Questions about a nanobody for an Emiliania huxleyi RING-type E3 ubiquitin transferase

The nanobody covers a patch of this RING-type E3 ubiquitin transferase where a helix lies beside two loops. A tryptophan, a leucine and methionines offer nonpolar surface, with charged side chains nearby.

Target sequence: PELLEQLQCPLSLDFMKDPVMAASGQTYERAAIEKWLAMGKRTDPMSGQQLEHTDLVPNVLVRSL

Starting nanobody: QVQLAETGGGLVQPGGARTLSCAASESVASFIVMGWYRQAPGKPRELVAEIFRSGFLVYGDSLKGRFTISRDNAANTVNLQMNNLAPEDTALYYCNAVSFSRRDANHYWGQGTQVTVSS

Folding the sequences together gives this model.
């Protein structure tokens, strides 16, 4: 049951077309997390965890579903 | 359209305390994060505190544990308790909120409330 929730971006609430993993390990739609970072934020938007870096890594498992 | 309104500012003596409140036109639980920033004259705006929808709290480095942020869902406010105030805390304090919609990310600011600490 939780797998389908992992297919949706927690920020946009849509299925992700370009899922990327932030430094926190949380996966987001690329456009959504990029907007967050563009505001100057350096925290994970769902948890508040400080991000060690702003690199985003494609989440190929989520993309394949 | 989201509106944020700050209250609680004013003059305070060193060592004093003050609570700021931010009322929102939408549920405070609906934002990804709400928080307080401040700006002293000639200085950049700096983070004071944030409260995430999850309940996680982030504080600015310069506060030395003197400030506490909380969310009051019944009053629909986000509050900043400030203790042991000093002249360096003199600033215009802004409420801030971030929400996401499917197509947009929105960053909302209040008009600010002045806190002045005078010796």
């Amino acid at each position: 049951p939780e797998l389908l929730e992992q297919l949706q971006c927690p920020l946009s609430l849509d299925f992700m077309k370009d899922p990327v993993m932030a430094a926190s390990g949380q996966t987001y739609e690329r456009a959504a997390i990029e907007k967050w970072l563009a505001m100057g934020k350096r925290t994970d938007p769902m948890s508040g965890q400080q991000l060690e870096h702003t690199d985003l890594v494609p989440n190929v498992l989520v993309r394949s579903l | 359209q989201v509106q944020l309104a700050e209250t609680g500012g004013g003059l305070v003596q060193p060592g004093g305390a003050r609570t700021l409140s931010c009322a929102a036109s939408e549920s405070v639980a609906s934002f990804i994060v709400m928080g307080w920033y401040r700006q002293a004259p000639g200085k950049p705006r700096e983070l004071v505190a944030e409260i995430f929808r999850s309940g996680f709290l982030v504080y600015g480095d310069s506060l030395k544990g003197r400030f506490t942020i909380s969310r009051d869902n019944a009053a629909n406010t986000v509050n900043l308790q400030m203790n042991n105030l000093a002249p360096e805390d003199t600033a215009l304090y802004y409420c801030n909120a971030v929400s996401f919609s499917r197509r947009d990310a929105n960053h909302y600011w209040g008009q600010g409330t002045q806190v002045t600490v005078s010796s």

All structures and binding effects described here are computed predictions rather than measurements. Numbering is sequential along each chain, not by an antibody scheme, and every mutation is in the binder.

At the start, all three binding loops (CDR1, CDR2 and CDR3) converge on target Trp36, while the binder's framework residues Tyr37 and Glu50 hold target Lys41. Each design is made from, and compared with, the best design so far.

Would F56D/F100T be a step backward for this binder?

Prediction: Yes, modelled binding worsens greatly. Binder Phe56 in CDR2 lies against target Ser47 and Gly48, and Phe100 in CDR3 covers target Leu11, Ala32 and Trp36. With small polar replacements, no reliable pose emerges. Lost aromatic packing is a likely cause, though the two effects cannot be separated.

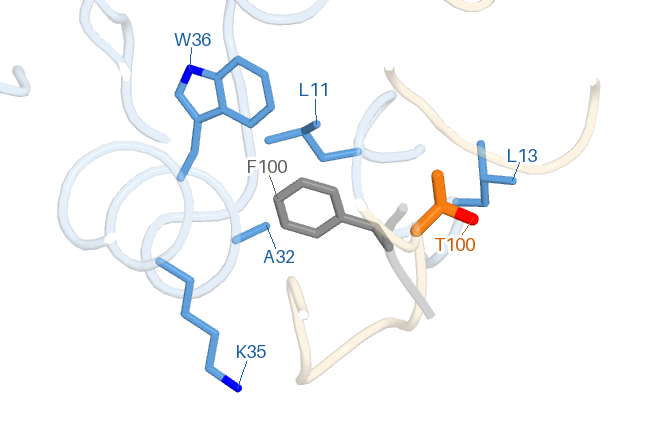
F100T beside target Leu11, Ala32 and Trp36, with the old side chain gray, the new one orange and target residues blue. Only one of the repeated predictions is pictured each time, with dashes for its possible hydrogen bonds; the text follows the consensus of the predictions, so the two can differ.

How would you classify the effect of R103N/D104M on binding: increased, decreased or unchanged?

Prediction: Decreased. In CDR3, the backbone of Arg103 hydrogen-bonds to target Lys35, which binder Asp104 only grazes. The variant cannot be placed confidently, so it is unclear which of these two charged residues is missed.

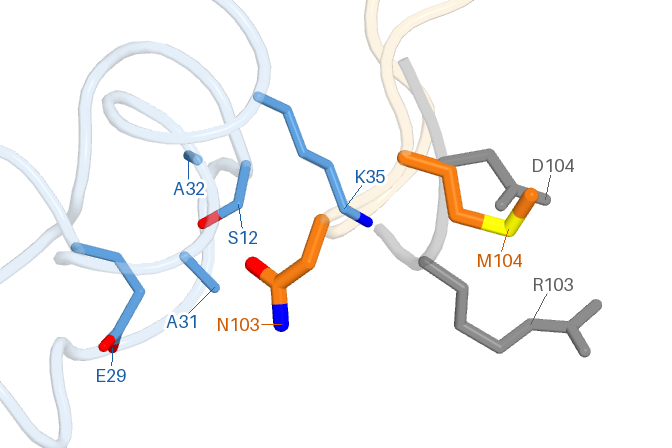
R103N/D104M laid onto the earlier pose, near target Ala31, Ala32 and Lys35.

Would S101T tighten or loosen the grip on the target?

Prediction: Neither, likely. Threonine adds a methyl group at this CDR3 position, but like the serine it makes no lasting contact with the target.

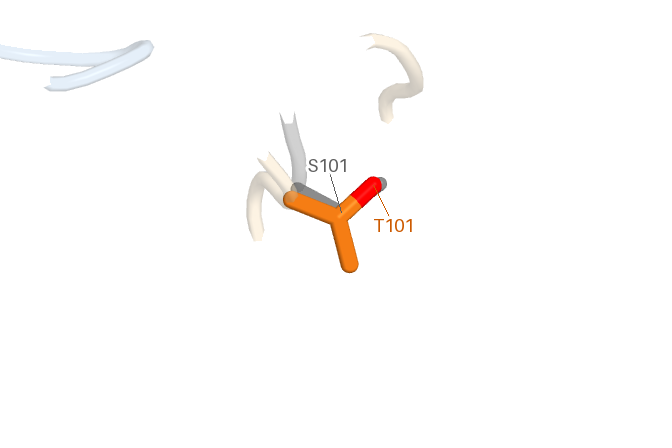
S101T, with no target residue close enough to draw.

How should D104W/H107W rank against the best design so far?

Prediction: Below it. In CDR3, Asp104 skims target Lys35 and His107 rests on target Met39. With two tryptophans the pose becomes uncertain, perhaps because one or both are too bulky beside the helix.

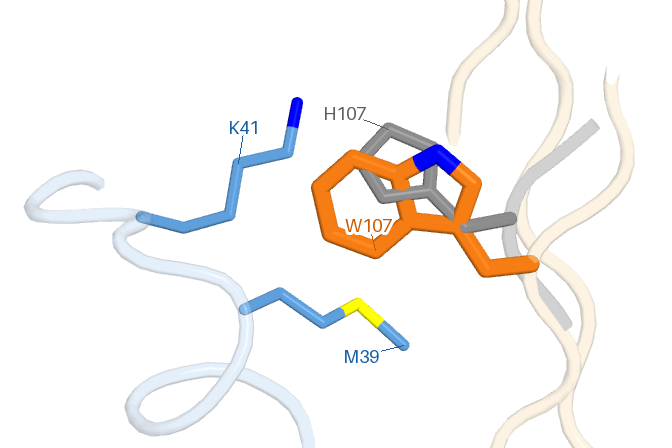
H107W with target Met39 and Lys41.

Does F56A/V98K bind more tightly than the best design so far?

Prediction: No, computed binding is weaker. Alanine removes the ring that meets target Ser47 and Gly48, while lysine puts a charge where Val98 of CDR3 touches target Trp36 and Met39. Either could explain why no dependable pose is found.

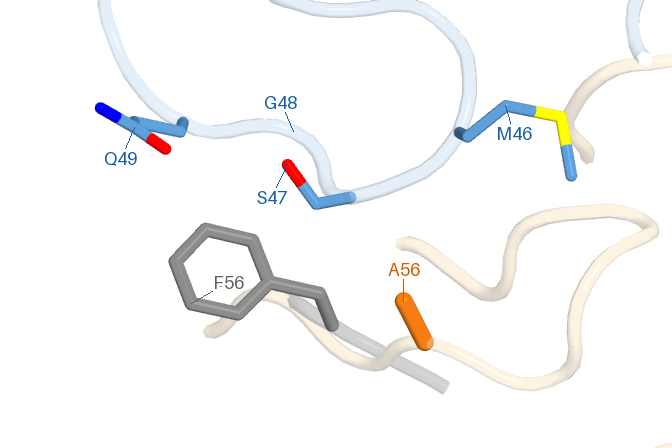
F56A beside the target loop from Met46 to Gln49.

Does S54R bind less or more avidly than the best design so far?

Prediction: About equally avidly. In CDR2, arginine keeps the serine's hydrogen bond to the backbone of target Met46 and adds packing against that residue. Binder Ile32, Phe56 and Arg103 lose contacts elsewhere, which may offset the gain.

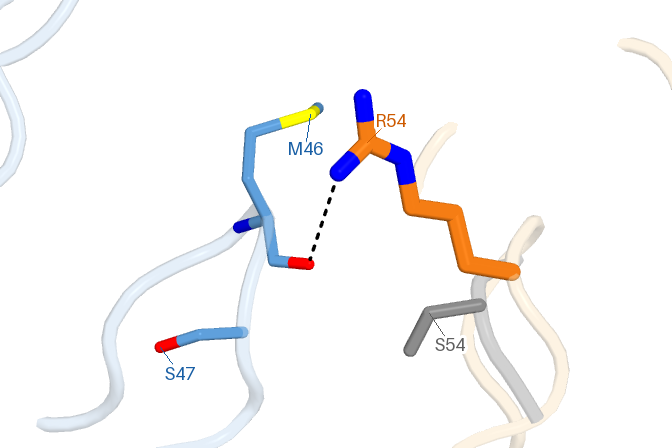
S54R with target Met46 and Ser47.

Would F56L be a step backward?

Prediction: Yes, expected binding worsens. Binder Phe56 covers target Ser47 and Gly48, whereas the leucine variant has no trustworthy pose. Hydrophobicity alone seems insufficient, perhaps because a branched side chain fits this stretch of backbone less well than a flat one.

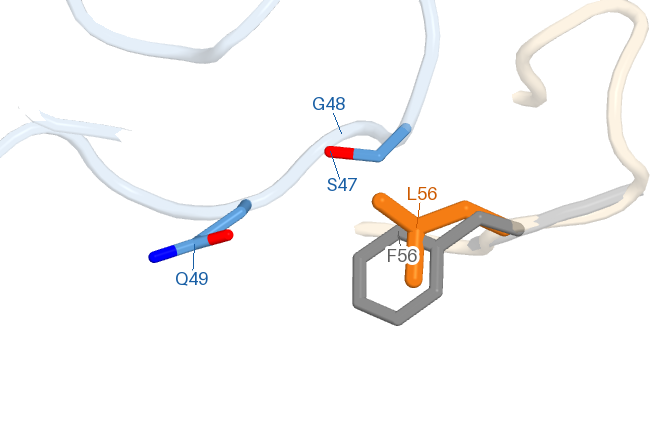
F56L laid onto the earlier pose, beside target Ser47, Gly48 and Gln49.

Is binding increased, decreased or unchanged by R53K?

Prediction: Essentially unchanged. This CDR2 swap preserves the positive charge, and neither side chain engages the target steadily in these models.

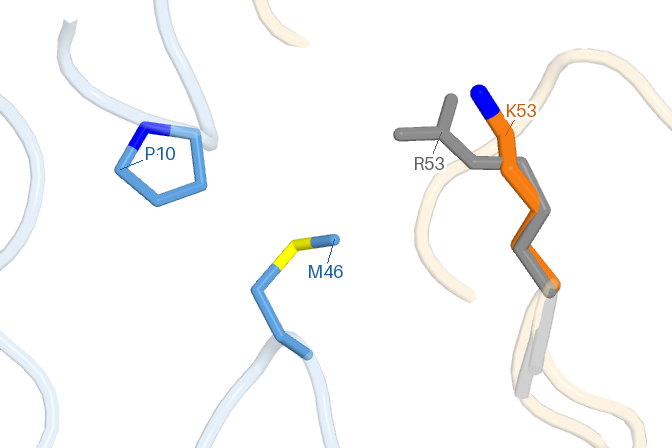
R53K with target Pro10 and Met46.

Would V98R tighten or loosen the grip?

Prediction: Loosen it. Binder Val98 sits against target Trp36 and Met39, and arginine leaves the pose unresolved. A long, charged side chain probably suits this nonpolar spot poorly, especially near target Lys41. The earlier design containing V98K is consistent with that reading.

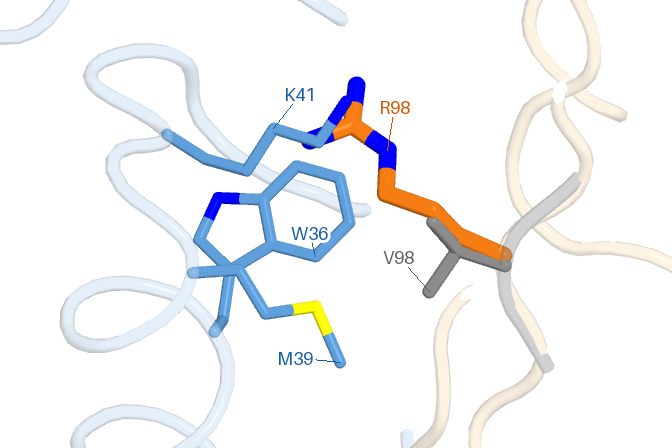
V98R laid onto the earlier pose, near target Trp36, Met39 and Lys41.

Where should R102S rank against the best design so far?

Prediction: About level with it. Arg102 in CDR3 forms a salt bridge with target Asp14, while serine only brushes target Ser12 and Asp14. The bridge appears dispensable, as often happens when water competes for both charges.

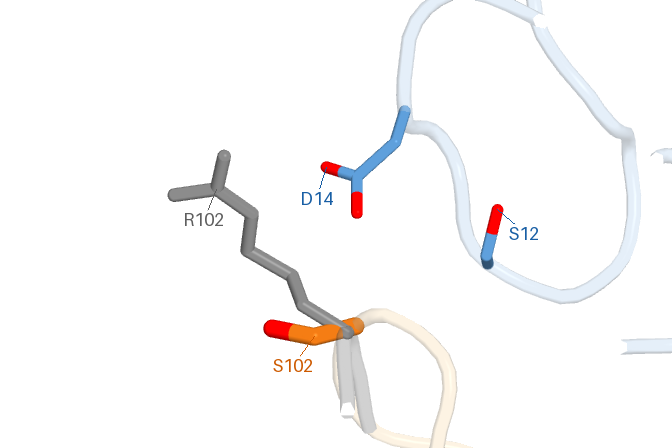
R102S with target Ser12 and Asp14.

Does F100A bind more tightly than the best design so far?

Prediction: No, modelled binding is weaker. Removing the binder ring that spans target Leu11, Ala32 and Trp36 leaves no convincing pose. Alanine is probably too small to cover that hydrophobic patch. The starting nanobody remains the best design so far.

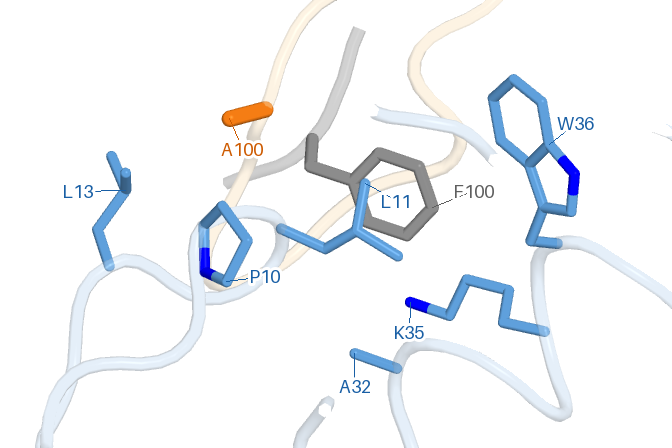
F100A facing target Leu11, Ala32, Lys35 and Trp36.

Would H107E bind the target less or more avidly?

Prediction: More avidly. Glutamate keeps the histidine's packing on target Met39. Elsewhere, binder Asn96 gains a hydrogen bond to target Lys41, and binder Asp104 a salt bridge with target Lys35. Added negative charge may suit this lysine-bearing surface, although the glutamate forms no salt bridge itself. H107E is carried forward.

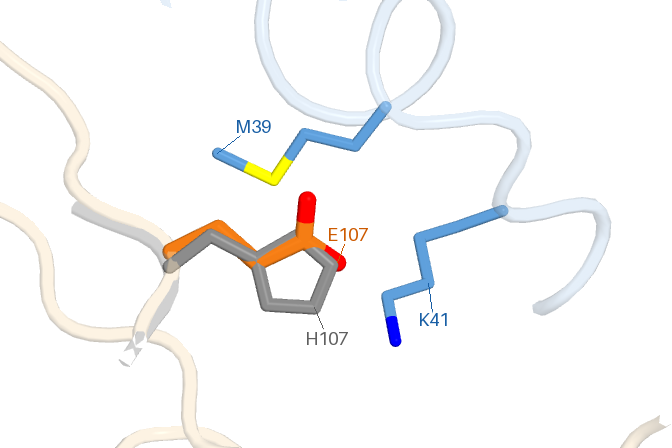
H107E with target Met39 and Lys41.

Would S54A be a step backward from the H107E design?

Prediction: No, more like standing still. Binder Ser54 now only grazes target Met46 and Ser47, and alanine keeps a faint touch on Met46. The hydroxyl seems to contribute little.

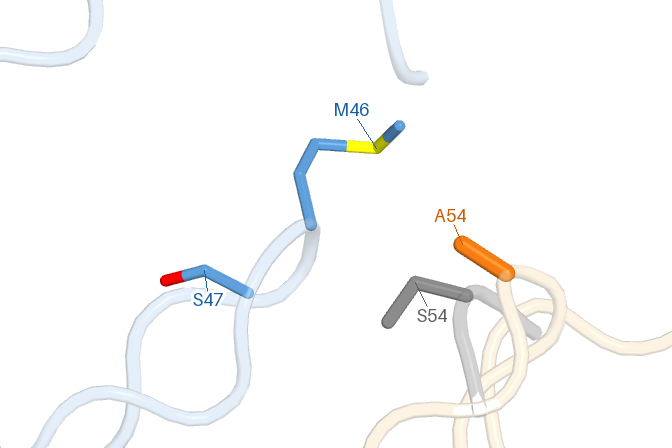
S54A beside target Met46 and Ser47.

Does S54G leave binding increased, decreased or unchanged?

Prediction: Roughly unchanged. Glycine gives up the serine's marginal contacts, and binder Phe56 slips off target Gly48, apparently at little cost.

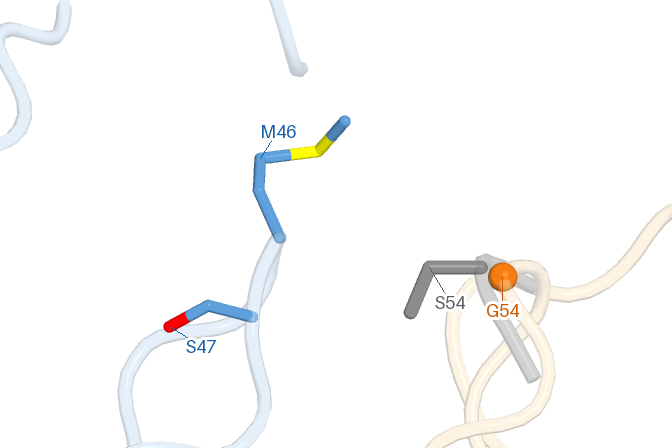
S54G near target Met46 and Ser47.

Would S54P tighten or loosen the grip?

Prediction: Tighten it. Proline packs against target Met46, which serine hardly reaches, and binder Phe56 joins it there. Binder Ile32 and Phe52 lose contact with target Pro45 and Gly48, respectively. Since arginine also packs on the methionine without benefit, proline's compact, rigid ring may be what helps. S54P is kept alongside H107E.

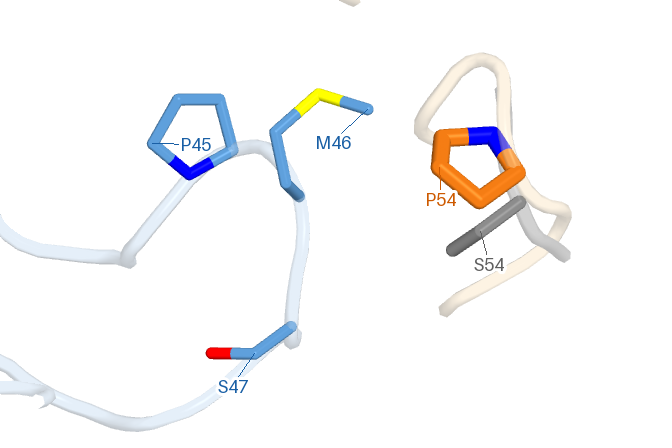
S54P with target Pro45, Met46 and Ser47.

How should F56N/S101T rank against the best design so far?

Prediction: About level with it. Binder Asn56 loses the ring's contacts with target Met46 and Gly48, but stays against target Ser47 and hydrogen-bonds to its backbone. That bond, with binder Phe52 and Val58 now meeting target Gly48, may compensate. Binder Thr101, like serine, just skims target Ser12. Neither mutation is kept from this design.

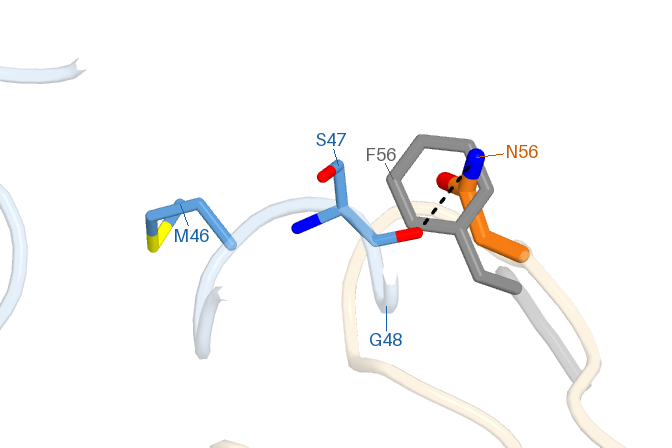
F56N with target Met46, Ser47 and Gly48.

Does I32P/R103H bind more tightly than the best design so far?

Prediction: No, computed binding is weaker. Ile32 in CDR1 packs against target Leu11 and Trp36, whereas proline scarcely reaches Leu11. Binder His103 loses the backbone hydrogen bond to target Lys35 and only grazes target Ala31. Binder Asn96 and Val98 also lose contacts, and binder Arg102 approaches the like-charged target Lys17. Either mutation could be behind this wider disturbance.

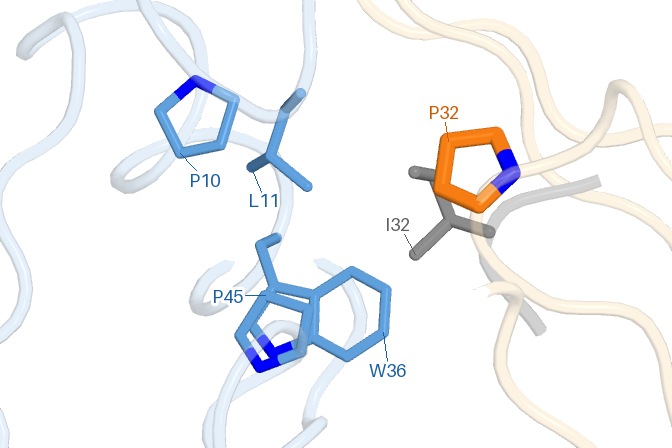
I32P with target Pro10, Leu11, Trp36 and Pro45.

Does S101T/A105G bind less or more avidly than the best design so far?

Prediction: More avidly. Binder Thr101 settles against target Ser12 and Leu13, where serine only brushes Ser12, and binder Gly105 gives up alanine's contact with target Lys35. Binder Phe100 and Asn106 now meet that lysine, and Phe100 also reaches target Met39, while binder Asn96, Arg102 and Arg103 lose polar contacts. S101T alone is neutral in the starting design, so glycine may let CDR3 rearrange, but A105G is never tested separately. Both are carried forward.

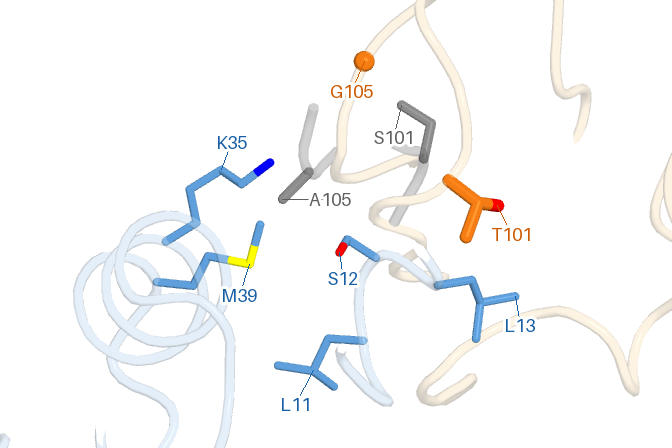
S101T/A105G with target Ser12, Leu13, Lys35 and Met39.

Would I32L/F52I be a step backward?

Prediction: Yes, modelled binding worsens greatly. Binder Leu32 still meets target Leu11 and Trp36, and Ile52 in CDR2 keeps the phenylalanine's partners, target Trp36, Thr43 and Pro45. Binder Pro54 and Asn106 come away from target Met46 and Lys35, respectively. These contacts do not fully explain so large a drop, and side-chain shape at either position may matter.

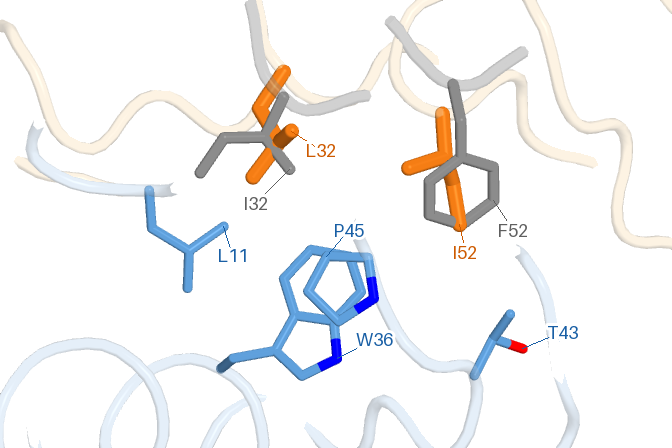
I32L/F52I with target Leu11, Trp36, Thr43 and Pro45.

The best design overall carries S54P/S101T/A105G/H107E. It is predicted to bind far better than the starting nanobody, with moderate confidence in its modelled interface.

Final sequence: QVQLAETGGGLVQPGGARTLSCAASESVASFIVMGWYRQAPGKPRELVAEIFRPGFLVYGDSLKGRFTISRDNAANTVNLQMNNLAPEDTALYYCNAVSFTRRDGNEYWGQGTQVTVSS

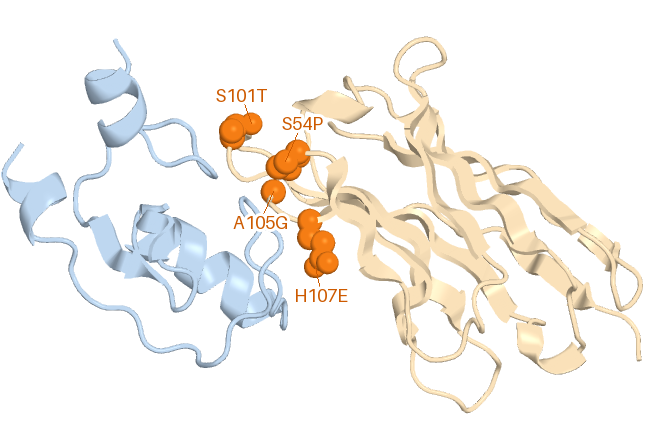
The whole final complex, with the target pale blue, the binder pale orange and side chains that differ from the start as orange spheres.

What does this target want from a binder?

The predictions favor nonpolar cover over target Leu11, Trp36 and Met39, supplied by a large aromatic at binder position 100, a small hydrophobic residue at 98, and the original Ile32, Val33 and Phe52. Along the target loop around Met46, they favor binder Pro54 with Phe56, although a hydrogen-bonding asparagine at 56 is tolerated in one design. Near the target's lysines, they favor glutamate at binder position 107, with Tyr37 and Glu50 still holding target Lys41. Thr101 and Gly105 in CDR3 are favored as a pair.

The substitutions tried at binder positions 53 and 102 make little predicted difference. The models argue against positive charge at 98, a small residue at 100 and leucine at 56, and against the pairs R103N/D104M, D104W/H107W, I32P/R103H and I32L/F52I, the last of which suggests that the surface around target Trp36 needs a matching shape as well as hydrophobicity.